Mutating a minibinder against a viral DUF5872 protein

The target was a DUF5872 domain-containing protein from a viral metagenome.

Target sequence: MPSRHTRKNTPWKGWNKQVPGTHQKTLMLKRCGKKCFLGSNKSFPICKKNTCTVSKKGVYAAYVRSRQYSSKGRKYKTIASKSRKMLLKM

Starting minibinder: QELDVSSPRYRRFLREEYLILEMLIEDAEEVFGDPDADPEDRRRLRYLERIFRRIERDFKQGRFTRRWAQNLFDLMLSLIRLLQRADDDDDDD

Modelled complex:
């Protein structure tokens, strides 16, 4: 539905409420597999908590964080590349 | 900056980064086009959009110089930081 009002919401707004906690990450890794995590050791989760559903907001958040940290390590450049490719297809 | 802008693989990476920049510009227009948006943030966005139009011109002409890539990366980070300001300020509601 088109809106005539510009919204004050970033593309990742609301993701903090959907990020899985420590126990949820472990369960999601078992149930959903590695598709829900862009980094190693259950880092950079991109699925909504308690689901195996990849969230565009979660992918956006991963891109922003990894892009800002890309000078701090090759792993962040890898995560930025993965998230970028996902965003372009979603 | 050790990457070779003439490399086809690196040019593909730059094209992909440019397309994300287009998405972020459109998102920023939605965030800061609101009449209630902070006037300084709106002014900052207009400045960044002027830089974007120069980058867009070179992109459409296929001119992927080292300077262009540096400007692309700098604009990307500036735009992300501006958008994150809206996140921090918007939680008053």
């Amino acid at each position: 539905m088109p809106s005539r009002h510009t919204r004050k919401n970033t593309p990742w707004k609301g993701w903090n409420k959907q990020v899985p906690g420590t126990h949820q990450k472990t369960l999601m890794l078992k149930r959903c597999g590695k598709k829900c995590f862009l980094g190693s050791n259950k880092s950079f989760p991109i699925c909504k908590k308690n689901t195996c559903t990849v969230s565009k907001k979660g992918v956006y958040a991963a891109y922003v964080r990894s892009r800002q940290y890309s000078s701090k390590g090759r792993k962040y450049k890898t995560i930025a590349s993965k998230s970028r490719k996902m965003l372009l297809k979603m | 900056q050790e990457l070779d802008v003439s490399s086809p693989r690196y040019r593909r990476f730059l094209r992909e980064e440019y397309l994300i920049l287009e998405m972020l510009i459109e998102d920023a227009e939605e965030v800061f086009g609101d009449p209630d948006a902070d006037p300084e943030d709106r002014r900052r966005l207009r400045y960044l959009e002027r830089i974007f139009r120069r980058i867009e011109r070179d992109f459409k002409q296929g001119r992927f110089t080292r300077r262009w890539a540096q400007n692309l990366f700098d604009l990307m980070l500036s735009l992300i930081r501006l958008l994150q300001r809206a996140d921090d300020d918007d939680d008053d509601d």

Every structure and every effect on binding described here was computed rather than measured.

1. The first mutation, D34G, was predicted to be harmless. The binder's D34 sat in a loop and only grazed T6 and K8 of the target, while glycine made no lasting contact. Some packing appeared elsewhere, but with no net gain, and the starting design remained the reference.

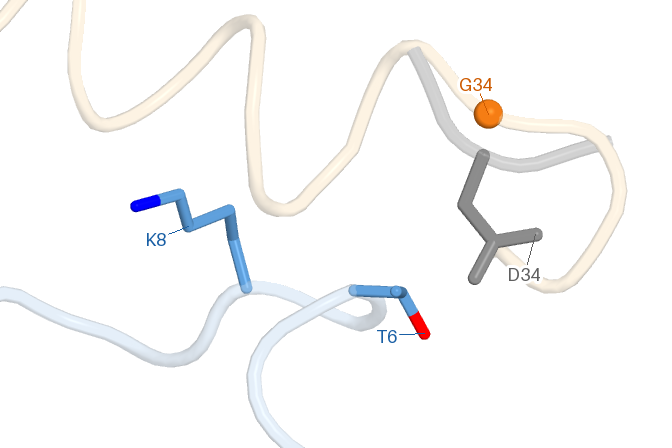
D34G near target T6 and K8, with the old side chain in gray, the new one in orange and target residues in blue. The close-ups each come from a single predicted structure, whose polar contacts are dashed; the description keeps to bonds found in a majority of the models.

2. L83N, in the binder's helix 3, was predicted to be very harmful. Leucine had rested against the target's W12, whereas the mutant could not be placed on the target with confidence. A small polar amide is probably a poor partner for that broad aromatic ring. We kept leucine.

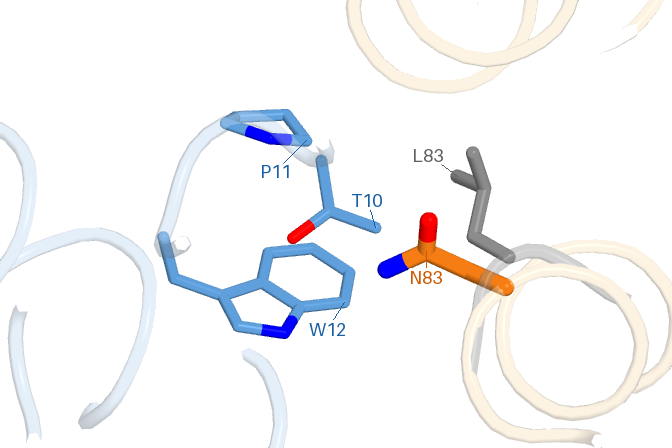
L83N, laid onto the reference pose, with target T10, P11 and W12.

3. At the same position, L83M came out as helpful in the prediction. Methionine preserved the packing on the target's W12, and new packing appeared from binder L24 and D27 onto target Y60, and from binder V31 onto target T10. A flexible hydrophobic chain may have let the binder settle more closely while still covering the tryptophan. This mutant became the reference.

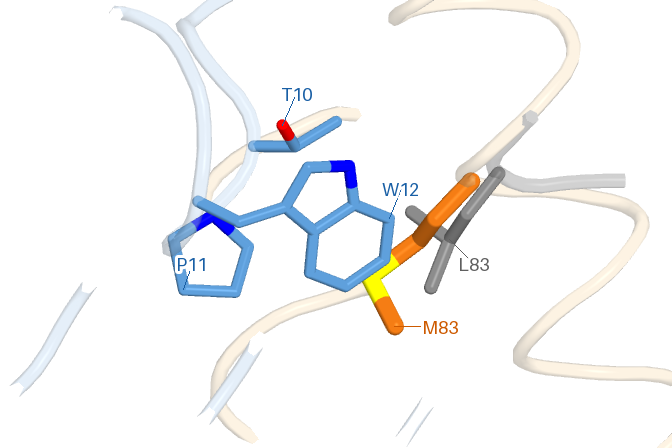
L83M with target T10, P11 and W12.

4. The prediction for E17D, in helix 1, was strongly harmful. Glutamate had hydrogen-bonded to the target's Y63, formed salt bridges with R67 and R84, and packed against R84. Aspartate kept all of this, but binder D36, D38 and P39 lost their contacts with target H5 and T6. Perhaps the shorter side chain reached its partners only by shifting the binder, although the local contacts did not explain so large a penalty. E17 stayed.

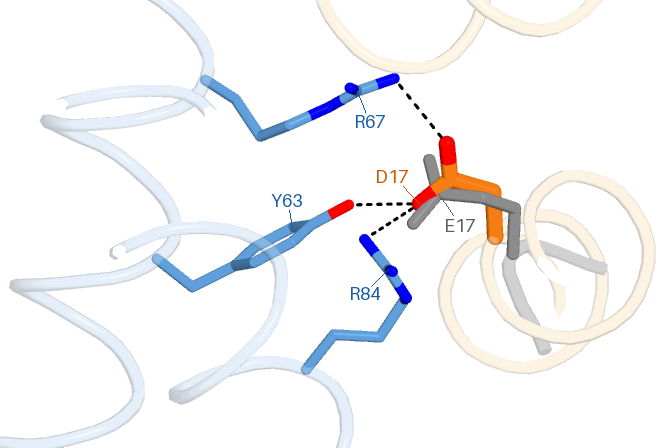
E17D with target Y63, R67 and R84.

5. R11Q, also in helix 1, was predicted to be neutral. Neither arginine nor glutamine held a contact with the target, which suggested that this charge contributed little to the interface. The reference was unchanged.

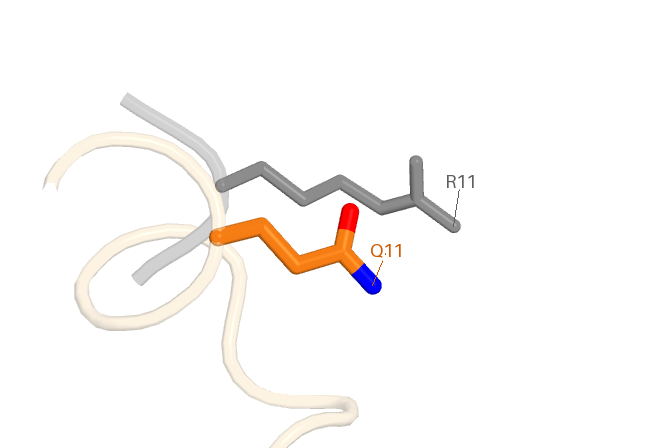
R11Q, with no target residue near enough to draw.

6. For D92A, in the binder's acidic tail, the predicted effect was harmful. Neither side chain touched the target consistently, yet binder L24 and D27 stopped packing on target Y60, and binder D36 lost a backbone hydrogen bond to target T6. The target is rich in lysine and arginine, so removing a negative charge may have weakened a longer-range attraction. We retained D92.

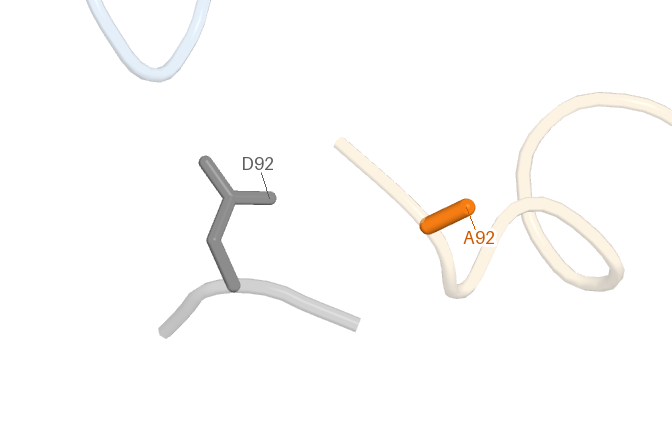
D92A, with the old binder laid onto the new pose and no target residue near enough to draw.

7. V31M, in helix 1, was computed to be harmless. Valine had packed against R7 and T10 in the target's N-terminal loop. Methionine kept only T10, while binder M83 picked up target P11. The exchange apparently evened out, and the mutation was not adopted.

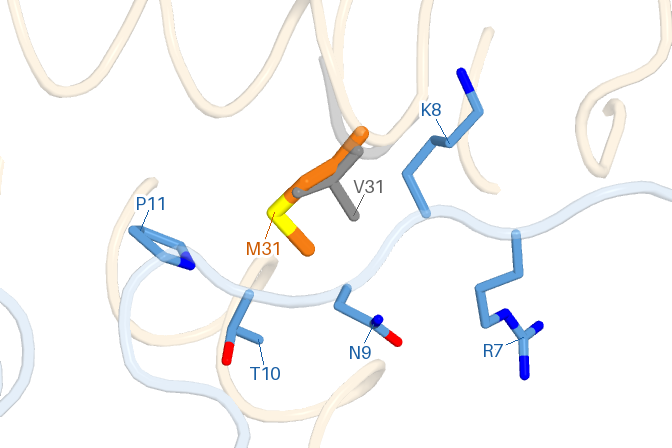
V31M with target R7, K8, N9, T10 and P11.

8. Next came L19H in helix 1, predicted to make little difference. Leucine had lain against the target's L88, which histidine merely brushed. That hydrophobic contact therefore seemed dispensable, though giving it up brought no benefit, and L19 stayed.

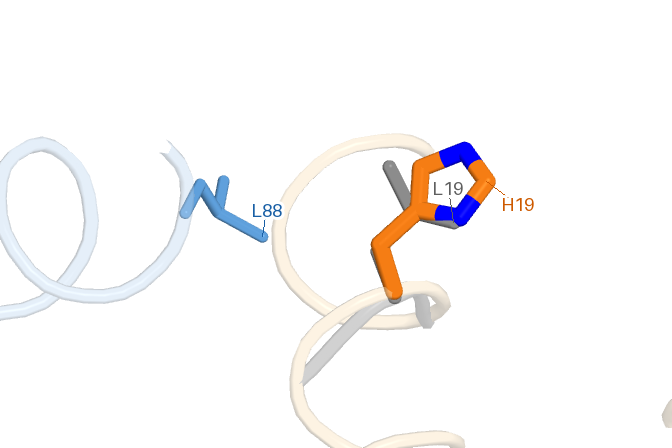
L19H with target L88.

9. V31I was predicted to be harmless. Isoleucine packed along the target's K8, N9 and T10 in place of R7 and T10. Meanwhile, binder M23 and L24 lost their packing on target Y60, and binder D27 lost target P11. The loop seemed to accommodate several hydrophobic shapes without favoring any, so we kept valine.

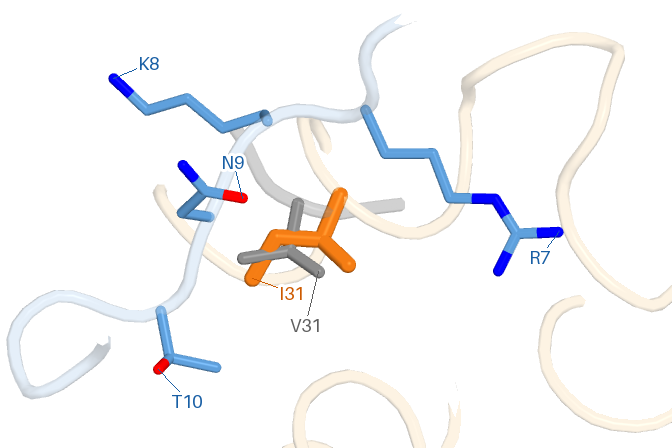
V31I with target R7, K8, N9 and T10.

10. With I80V, in helix 3, the predicted effect was severely harmful. Isoleucine had packed on the target's Q68, and the mutant yielded no reliable binding pose. Valine is just one carbon smaller, so this site may require a close fit. It also favors helices less, and without a pose we could not separate these explanations. I80 was retained.

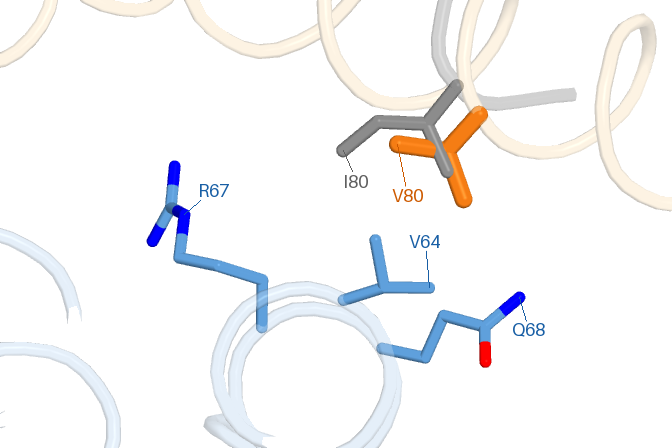
I80V with target V64, R67 and Q68.

11. R85V, further along helix 3, was predicted to be harmful. The binder's arginine had no stable partner on the target, and valine made only a glancing contact with target R4. Binder D36, D38 and P39 also let go of target H5 and T6. The cause was probably indirect, perhaps the strain of a beta-branched residue in a helix. The reference stood.

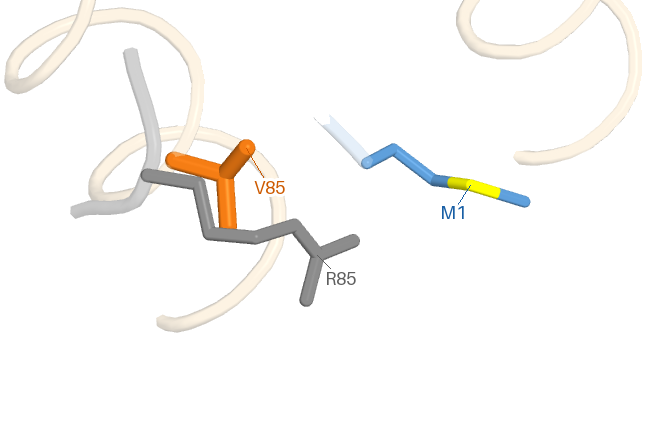
R85V with target M1.

12. Back in helix 1, the prediction marked E17W as very harmful. Glutamate had engaged the target's Y63, R67 and R84, and with tryptophan no credible pose emerged. A bulky, uncharged ring cannot form those salt bridges and may also have crowded the site. Together with E17D, this suggested that both charge and length mattered, and we kept glutamate.

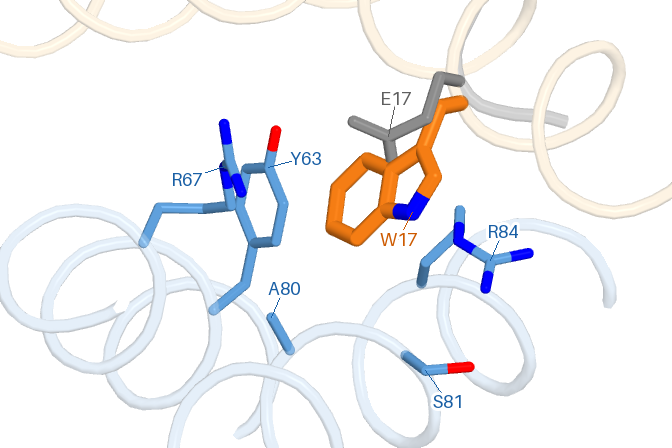
E17W with target Y63, R67, A80, S81 and R84.

13. I20V, one helical turn along, was predicted to be harmful. Isoleucine had nestled among the target's Y63, R84, L87 and L88. Valine no longer reached L87, and binder D27 lost its packing on target Y60. The smaller side chain probably left this largely hydrophobic patch underfilled, so I20 remained.

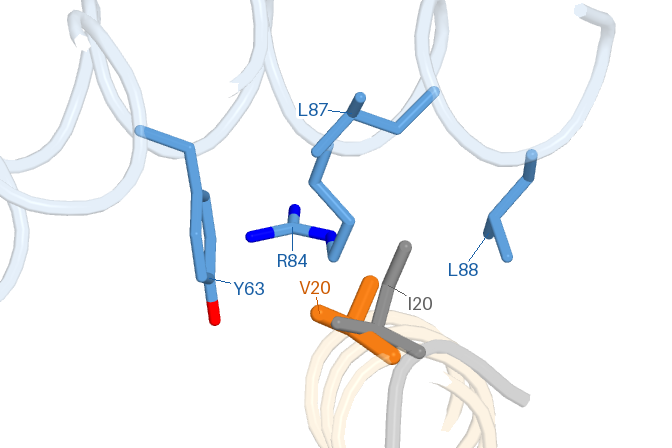
I20V with target Y63, R84, L87 and L88.

14. In the same helix, D27H had a helpful predicted effect. Aspartate had packed on the target's P11 and Y60 and hydrogen-bonded to Y60. Histidine kept the P11 packing and the hydrogen bond, and binder E16 gained packing on target R84. A largely neutral ring may suit a proline and a tyrosine better than a carboxylate does. Binder contacts with target H5 and T6 were lost here too, so they were apparently not essential. This mutant became the reference, carrying L83M and D27H.

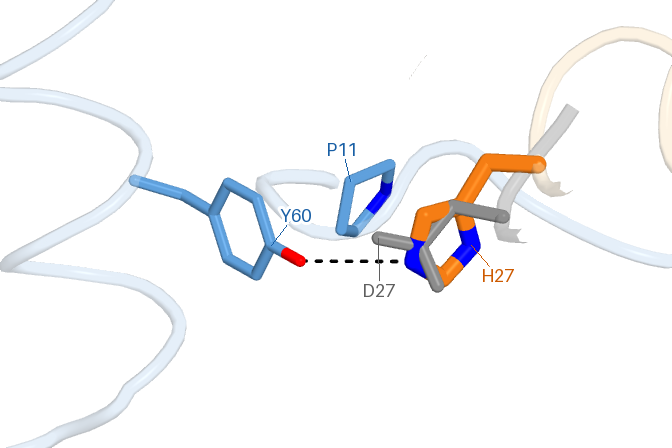
D27H with target P11 and Y60.

15. On this new background, E17D was predicted to be harmful. Aspartate preserved the hydrogen bond to the target's Y63 and the salt bridges to R67 and R84. However, it lacked glutamate's packing against R67, and binder L77 came away from target Q68. The penalty was milder than before but again pointed to a need for reach. E17 was kept.

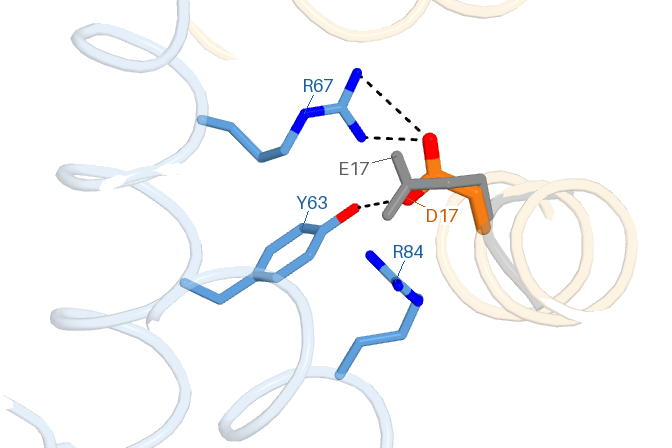
E17D in the D27H background, with target Y63, R67 and R84.

16. F13Q, in helix 1, was predicted to be helpful. Phenylalanine had packed against the target's R84, which glutamine scarcely touched, while binder F73 gained packing on target R67. Removing the ring may have let the helices seat differently, though the contacts offered no clear explanation. We took this mutant as the reference.

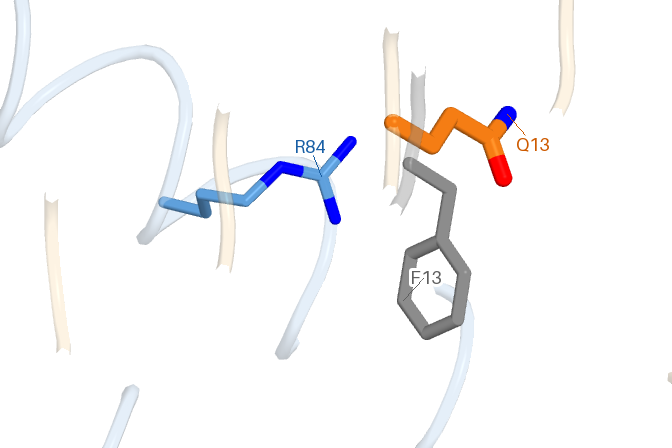
F13Q with target R84.

That design was the best overall. It combined L83M, D27H and F13Q, and was predicted to be a large improvement on the start, with a confidently modelled interface.

Final minibinder: QELDVSSPRYRRQLREEYLILEMLIEHAEEVFGDPDADPEDRRRLRYLERIFRRIERDFKQGRFTRRWAQNLFDLMLSLIRLMQRADDDDDDD

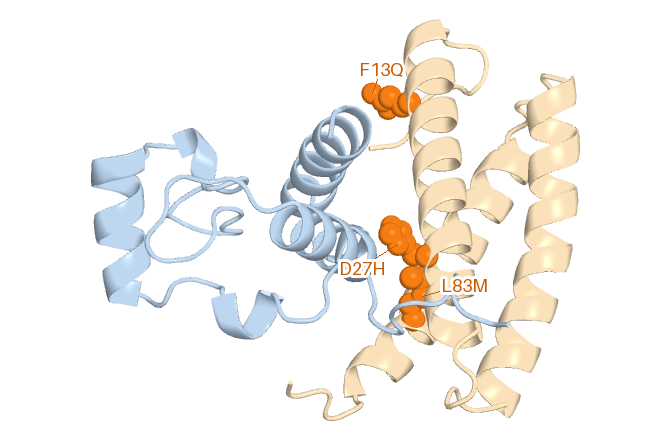
The final complex, with the target in pale blue, the binder in pale orange and the side chains that differ from the start as orange spheres.

For this target, the predictions favored an interface carried by the binder's helices 1 and 3. Helix 1 did best with glutamate at 17, reaching target Y63, R67 and R84, and isoleucine at 20, filling the patch that includes target L87 and L88. Histidine was preferred to aspartate at 27, beside target P11 and Y60, and glutamine to phenylalanine at 13. Helix 3 did best with isoleucine at 80, against target V64 and Q68, and a hydrophobic residue at 83, preferably methionine, against target W12.

Polar contacts supported this core in the model: binder E16 with target R84 and K85, binder Q84 with target Q68, and binder D87 with target T10 and W12. Those positions were never mutated, so their importance remained untested. Binder positions 11, 19, 31 and 34 tolerated the substitutions tried.

The predictions argued against shortening the binder's side chains at 17, 20 or 80, and against tryptophan at 17, asparagine at 83 or valine at 85. They also favored keeping the binder's D92, which formed a salt bridge with target K17 in the final model.